# Shaping a nanobody against aspartate racemase

The starting design is a nanobody (VHH) that rests all three of its CDR loops on aspartate racemase from Liquorilactobacillus vini.

Target sequence: MKKLGLIGGMGPVSTIDYYQKLVVGFQQDHPQSCPPIVIDSLDVFELLKLEEQNDQAKLFRQLETSIENLTAAGAEYAALTANTPHMIFEELQAASPIPLVSILDPVGEAIKDHQQKKWHF

Starting nanobody: QVQLQESGGGLVQAGGSLRLSCAASGYFFELLAVGWYRQAPGKEREFVAAITPLGRTNYADSVKGRFTISRDNAKNTVYLQMNSLKPEDTAVYYCAAREPFSPGYSYWGQGTQVTVSS

This is the structural model for those sequences.
């Protein structure tokens, strides 16, 4: 079973929710077993400061460092627990030594602009 | 779990003011972005205003200069001060919350009615 790395802390509530869903979903197909998961929990306030400063390079570097940490911890693929603009996801995937999975916003305000280059609230 | 409760709605004459409150229960309020949305009968729900955990604000063009969003983390509450109200502002106002980078969940209140008479 491949070890999943979660790029988490963006923010903590959604990370907890994703972890719970992953465990519950795994147990439906694998009774009496838990999935191998590692979580790298980032500081959402630091990321918000970088976004407010329009410092997309440093924000991107935080995500790259998280992937490096997860890979070093044995993760074989990774997921962001955040709504990720299309351009950022593609750049991260190109820089990542492990496959990334994308998560879409389930509240119906999905990112529609494939040219989006920064995070929105 | 986060639960949201709006208050402060009512009937007001055009040109008047109201202050809406959104009280949050649960943990993590300081981590949440909070917004106000409104829905008039027969229309789609529309964005009104939002405030991030760091206090950055954003407003719909239709309310800029008339509405002010603020937060009091000690009271787990977000306020919407609505000035110079117009009949067009008549709607059910909803408080909503989410983590700023969250892929998923918004928490919603039940709504409070604002009616602006001419």
């Amino acid at each position: 079973m491949k070890k999943l790395g979660l790029i988490g802390g963006m923010g903590p509530v959604s990370t907890i929710d994703y972890y719970q869903k992953l465990v519950v979903g795994f147990q439906q197909d694998h009774p009496q077993s838990c999935p191998p998961i590692v979580i790298d929990s980032l500081d959402v306030f630091e990321l918000l400061k970088l976004e407010e400063q329009n410092d997309q390079a440093k924000l991107f570097r935080q995500l790259e460092t998280s992937i490096e940490n997860l890979t070093a911890a044995g993760a074989e693929y990774a997921a962001l627990t955040a709504n990720t603009p299309h351009m950022i996801f593609e750049e991260l995937q190109a820089a990542s030594p492990i496959p990334l999975v994308s998560i879409l916003d389930p509240v119906g305000e999905a990112i529609k602009d494939h040219q989006q280059k920064k995070w929105h609230f | 779990q986060v639960q949201l409760q709006e208050s402060g709605g009512g009937l007001v004459q055009a040109g008047g003011s109201l202050r809406l409150s959104c009280a949050a229960s649960g943990y993590f309020f300081e981590l949440l972005a909070v917004g106000w949305y409104r829905q008039a009968p027969g229309k789609e729900r529309e964005f009104v205003a939002a405030i991030t955990p760091l206090g950055r604000t954003n407003y719909a063009d239709s309310v800029k200069g008339r509405f002010t969003i603020s937060r009091d983390n000690a009271k787990n509450t977000v306020y919407l001060q609505m000035n110079s109200l117009k009949p067009e502002d008549t709607a059910v106002y909803y408080c909503a919350a989410r983590e700023p980078f969250s892929p998923g969940y918004s928490y919603w209140g039940q709504g409070t009615q604002v009616t602006v008479s001419s």

Numbering runs sequentially along each chain, without an antibody scheme. In CDR1, F28 and L31 cover target P12, V13 and F45. CDR2 lies against the target helix bearing L48 and E52. In CDR3, E99 hydrogen-bonds to target V13 and S14, while F101 sits among hydrophobic side chains.

All structures and binding effects here are computed rather than measured, so they may be mistaken. Each step mutates the parent sequence, meaning the best nanobody so far.

## Step 1: P53F and G104P

P53 in CDR2 rests on target L48, and G104 in CDR3 grazes target V107. What follows from P53F with G104P?

Prediction: The modelled interface deteriorates, and the parent sequence stays. No reliable pose emerges, so contacts cannot explain the result. Removing one proline and adding another may disturb the loop shapes.

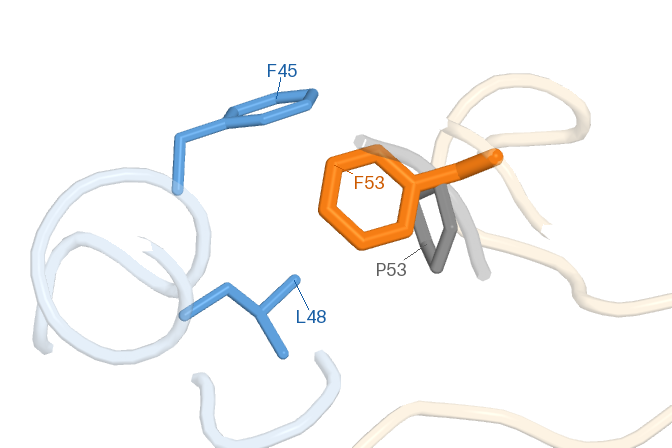
P53F beside target F45 and L48, with the old side chain gray, the new one orange and target residues blue. Here and below, any dashes link polar atoms that lie close in one sampled model; the text counts only contacts that most of the models share.

## Step 2: P103W

P103 in CDR3 touches N83 in a target loop. How does the much larger side chain of P103W fare?

Prediction: The modelled interface improves, and P103W is carried forward. W103 keeps target N83 and adds A82, I103, L104 and D105. Its broad indole ring probably covers surface that proline cannot reach.

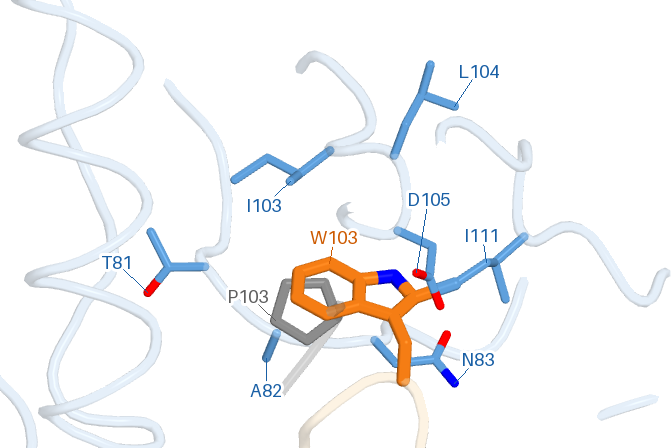
P103W with target A82, N83, I103, L104 and D105.

## Step 3: R56S, E99D and S102H

R56 in CDR2 leans on target E52. In CDR3, E99 hydrogen-bonds to target V13 and S14, and S102 skims target M10, S14 and N83. What do R56S, E99D and S102H do together?

Prediction: All three join the parent sequence, as the modelled interface improves. S56 hydrogen-bonds to target E52, and D99 to the target's G11 and S14 backbone and S14 side chain. H102 contacts target S14 and A82 and bonds to the T81 backbone. Nearby, W103 trades several contacts for target T84 and a backbone bond to N83. A better polar fit seems likely, but no single mutation can be credited.

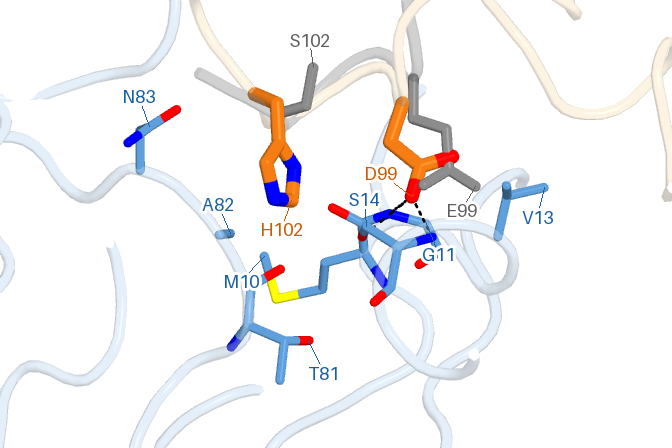
E99D and S102H with target G11, V13, S14, T81 and A82.

## Step 4: F101L

F101 in CDR3 nestles among target M10, V44, L47, L48, W119 and F121, and shares a backbone hydrogen bond with target N83. What is the effect of F101L?

Prediction: The modelled interface deteriorates sharply, so F101 stays. The pose moves, and leucine retains only target M10, L47 and L48, without the backbone bond. Hydrophobicity alone appears insufficient, and the pocket probably needs the ring's size and shape.

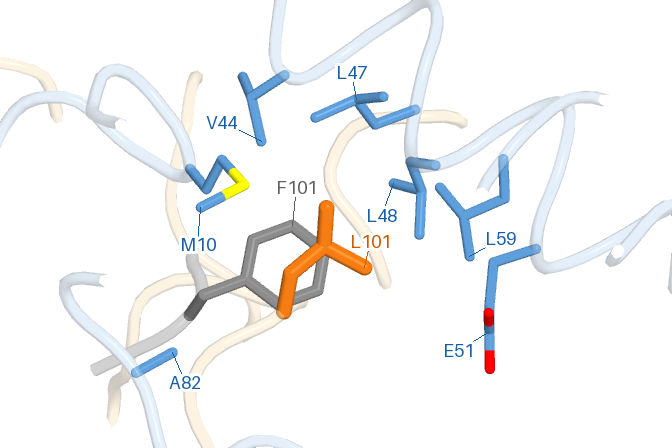
F101L among target M10, V44, L47 and L48.

## Step 5: D99Q, W103S and Y107N

In CDR3, D99 bonds to target G11 and S14, W103 spans a target patch including N83, P85 and I111, and Y107 touches target V13 and bonds to D17. Where do D99Q, W103S and Y107N lead?

Prediction: This set is dropped because the modelled interface deteriorates. Q99 loses the bonds to target S14, S103 exchanges broad packing for hydrogen bonds to target N83 and D105, and N107 makes no lasting contact. Any of these losses could contribute.

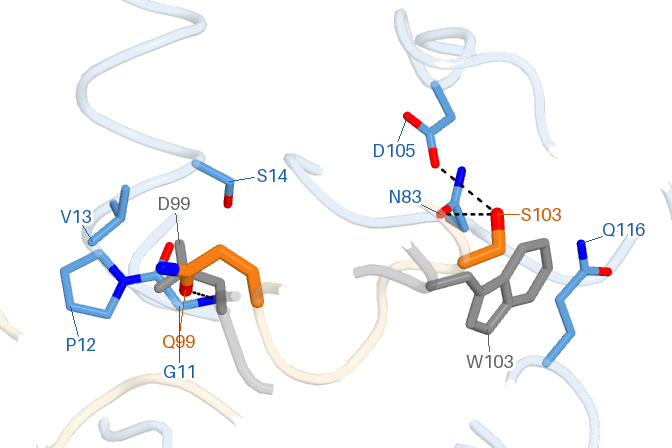
W103S and D99Q with target G11, S14, N83 and D105.

## Step 6: E30L and L32Y

In CDR1, E30 brushes target F45 and L32 lies against target V13. How does the interface respond to E30L and L32Y?

Prediction: The modelled interface deteriorates, and neither mutation is kept. L30 still only brushes target F45, and Y32 still meets target V13, so the contacts offer no explanation.

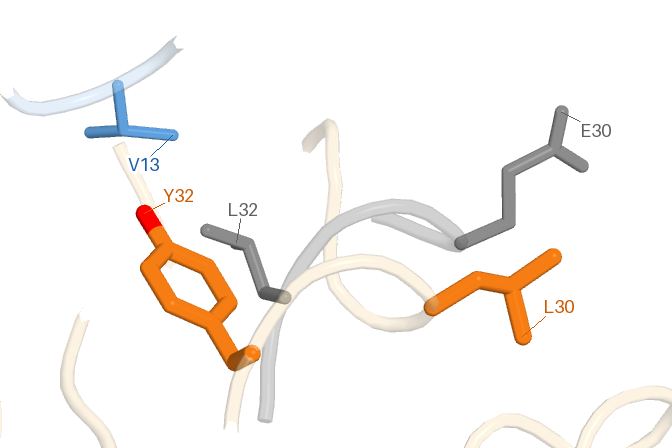
L32Y and E30L, with target V13.

## Step 7: Y107I

Y107 in CDR3 contacts target V13 and hydrogen-bonds to target D17. What happens with Y107I, which removes both ring and hydroxyl?

Prediction: The modelled interface holds about level, and the parent sequence keeps Y107. I107 has no stable contact, while D99 gains target M10 and a bond to the V13 backbone. The tyrosine's contacts seem either dispensable or compensated.

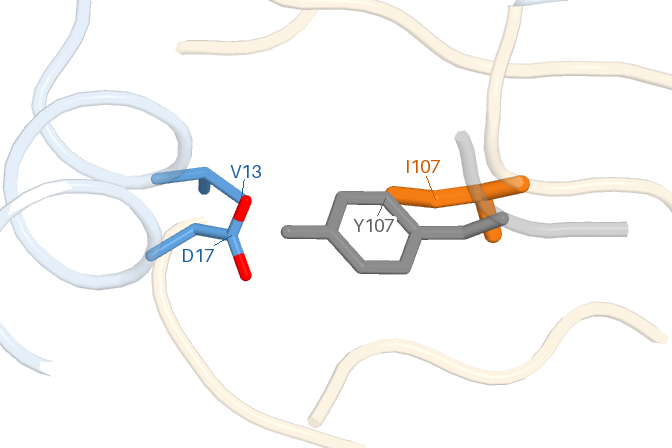
Y107I beside target V13 and D17.

## Step 8: W103P

W103 bonds through its backbone to target N83 and also covers target T84, P85, A110, I111 and D113. What does W103P, restoring the original residue, do in this setting?

Prediction: With proline back, the modelled interface deteriorates, so W103 remains. P103 touches only target N83 and D105, and H102 loses its bond to target T81. Proline's small surface and missing backbone NH may both matter.

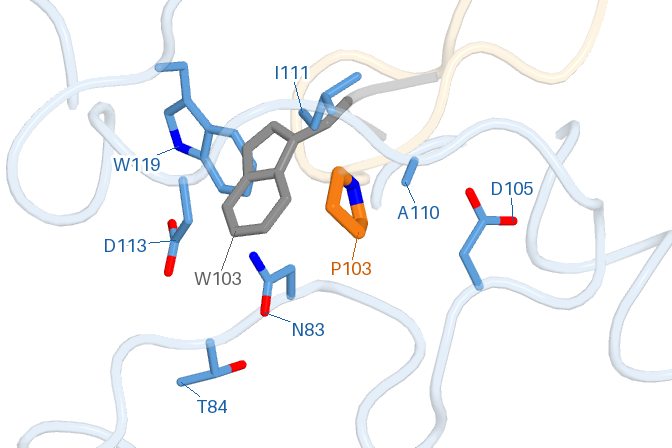
W103P with target N83, T84, D105 and I111.

## Step 9: D99L

D99 in CDR3 hydrogen-bonds to target G11 and S14, where a target loop enters a helix. What comes of D99L, similar in size but nonpolar?

Prediction: The modelled interface deteriorates greatly, and D99 is retained. The nanobody shifts, leaving L99 touching only target V13. A helix start exposes backbone NH groups that suit a carboxylate, and leucine probably leaves them without a partner.

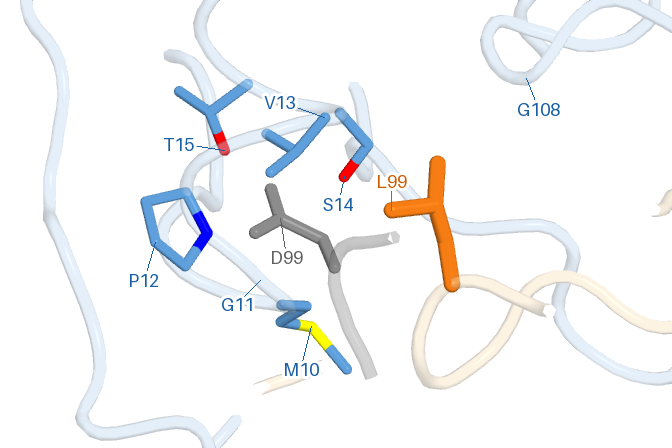
D99L with target G11, P12, V13 and S14.

## Step 10: R98W

R98, at the base of CDR3, makes only glancing contact with target F121. How does R98W play out?

Prediction: Here the modelled interface deteriorates severely, and the mutation is discarded. W98 reaches target I111, but the pose changes and W103 loses target T84, P85 and its bond to N83. Arginine may help position CDR3 in a way that a rigid, bulky ring cannot.

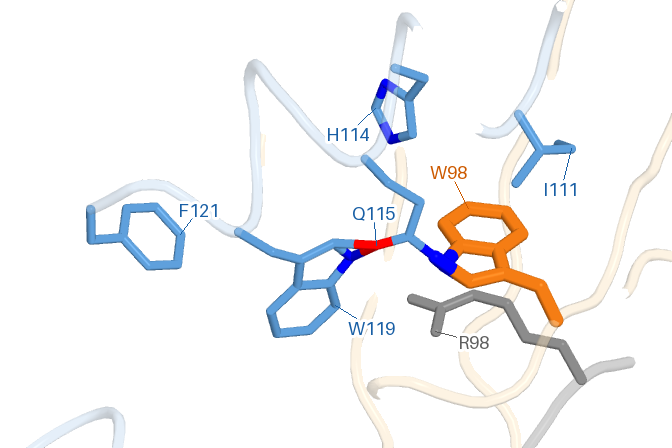
R98W with target I111, W119 and F121.

## Step 11: R98Q and Y107I

R98 lies at the edge of target F121, while Y107 meets target V13 and D17. What results from pairing R98Q with Y107I?

Prediction: The modelled interface deteriorates drastically, with no dependable pose, and the parent sequence stands. Because Y107I alone changes little, suspicion falls on R98Q. Arginine's charge or reach may be needed, although a joint effect remains possible.

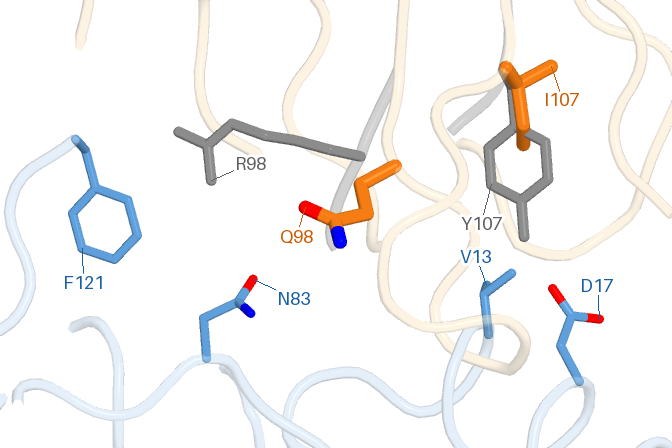
R98Q and Y107I laid onto the parent's pose, with target V13, D17 and F121.

## Step 12: P53L and F101Y

P53 in CDR2 sits against target F45 and L48, and F101 occupies the pocket around target M10 and L47. What do P53L and F101Y bring?

Prediction: Both are set aside, since the modelled interface deteriorates steeply and the nanobody cannot be placed with confidence. Burying a hydroxyl may be costly, or CDR2 may need its proline, which step 1 also removes. The two effects cannot be separated.

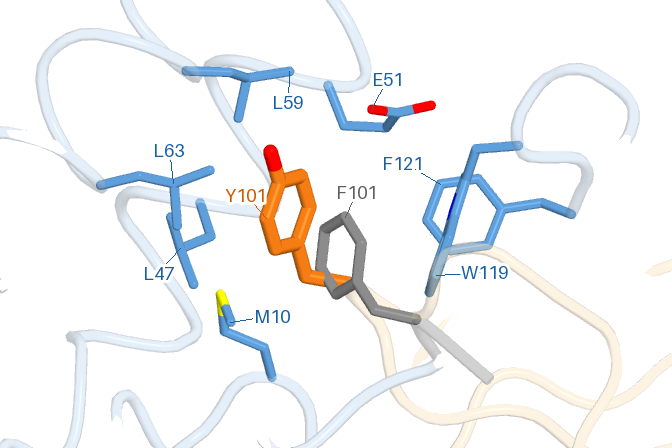
F101Y with target M10, L47, E51 and W119.

## Step 13: L31Y and T52N

L31 in CDR1 contacts target P12 and F45, and the nanobody's T52 in CDR2 just reaches the target's E52. How do L31Y and T52N fare?

Prediction: The modelled interface improves, and both enter the parent sequence. Y31 keeps the same partners, N52 hydrogen-bonds to target E52, and framework Y37 replaces W103 against target I111. The new bond, aromatic packing by Y31 or both could be responsible.

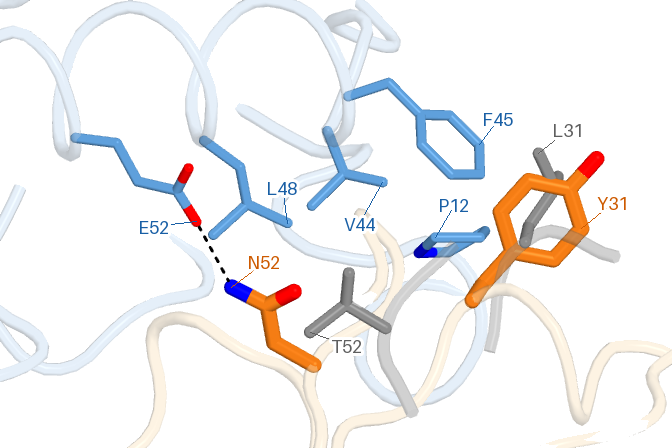
L31Y and T52N with target P12, F45 and E52.

## Step 14: N58S, R98A and S106G

R98 now hydrogen-bonds to target Q116 and lies on target W119. N58 in CDR2 and S106 in CDR3 have no persistent target contact. What follows from N58S, R98A and S106G?

Prediction: The modelled interface deteriorates heavily, and none is kept. There is no trustworthy pose to inspect. Losing arginine is a plausible cause given steps 10 and 11, though glycine could also loosen CDR3.

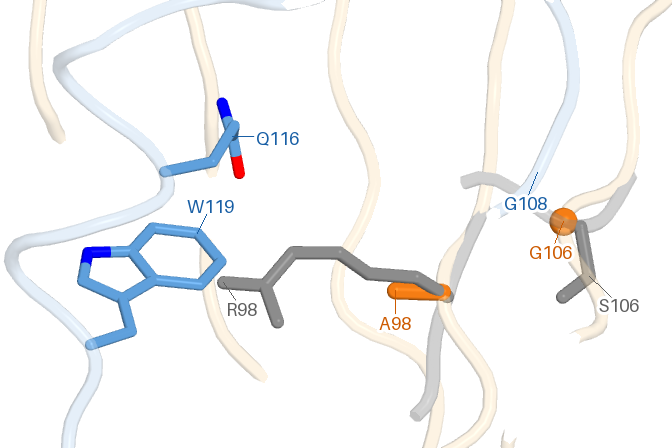
R98A and S106G laid onto the parent's pose, with target G108, Q116 and W119.

## Step 15: E30V and A33V

In CDR1, E30 grazes target F45 and A33 touches target W119. What is the effect of E30V with A33V?

Prediction: The pair is carried forward, as the modelled interface improves. V33 contacts both target W119 and F121, while V30 remains peripheral. In a shifted pose, framework Y37 leaves target I111 to lie against F121 and bond to its backbone. Fuller packing on these aromatic residues may explain the gain, but neither mutation is tested alone.

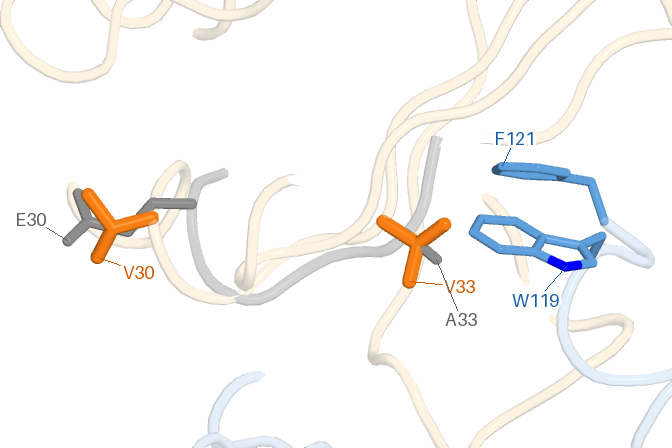
A33V and E30V, with target W119 and F121.

## Step 16: W103P

W103 now contacts target N83 and K117 and keeps its backbone bond to N83. What does W103P do in this parent sequence?

Prediction: Once more the modelled interface deteriorates, and tryptophan stays. P103 touches target N83 and D105 without the hydrogen bond. As the pose moves, V33 loses target W119 and Y37 its bond to target F121, suggesting that W103 steadies the wider interface.

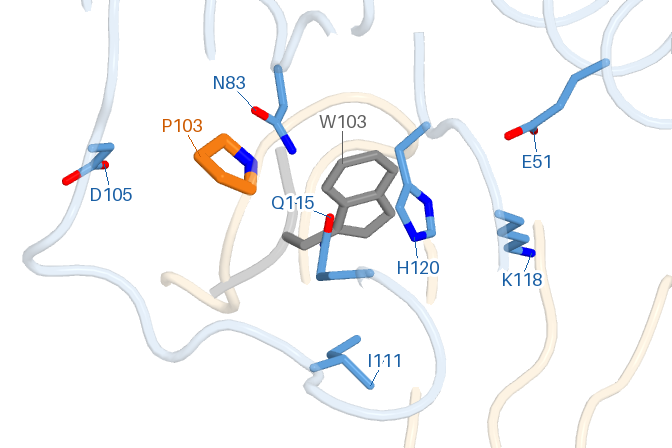
W103P with target N83, D105 and I111.

## What this target wants

The best design comes from step 15. It carries E30V, L31Y, A33V, T52N, R56S, E99D, S102H and P103W, and its confidently modelled interface improves greatly on the start.

Final nanobody: QVQLQESGGGLVQAGGSLRLSCAASGYFFVYLVVGWYRQAPGKEREFVAAINPLGSTNYADSVKGRFTISRDNAKNTVYLQMNSLKPEDTAVYYCAARDPFHWGYSYWGQGTQVTVSS

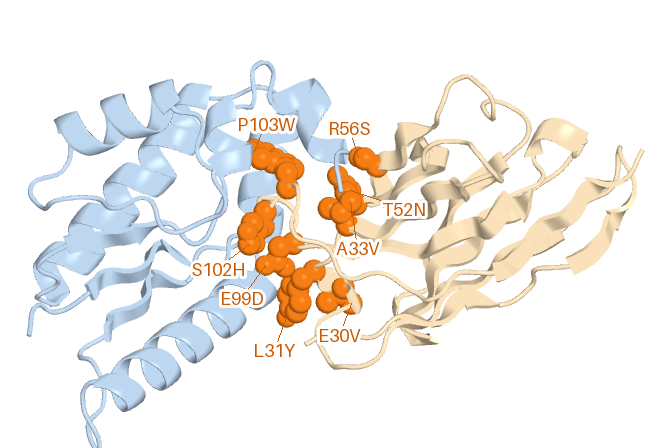
The final complex, with the target pale blue, the nanobody pale orange and side chains that differ from the start as orange spheres.

The predictions favor an interface centred on CDR3. Position 99 suits a short hydrogen-bond acceptor, aspartate, against target G11, V13 and S14. Position 101 suits phenylalanine among target M10, V44, L47 and L48, and position 103 suits tryptophan beside target N83. Arginine is preferred at 98, where it ultimately bonds to the backbone of target K118 and H120.

With less certainty, because the mutations come in groups, the predictions also favor aromatic Y31 on target P12 and F45, hydrophobic V33 on target W119 and F121, small polar N52 and S56 bonding to target E52, and H102 against target S14.

The changes to avoid in these models are leucine at 99 or 101, proline at 103 and replacement of R98, even where it seems to touch little. Larger residues in place of P53 are also suspect, although they are only tried alongside other mutations.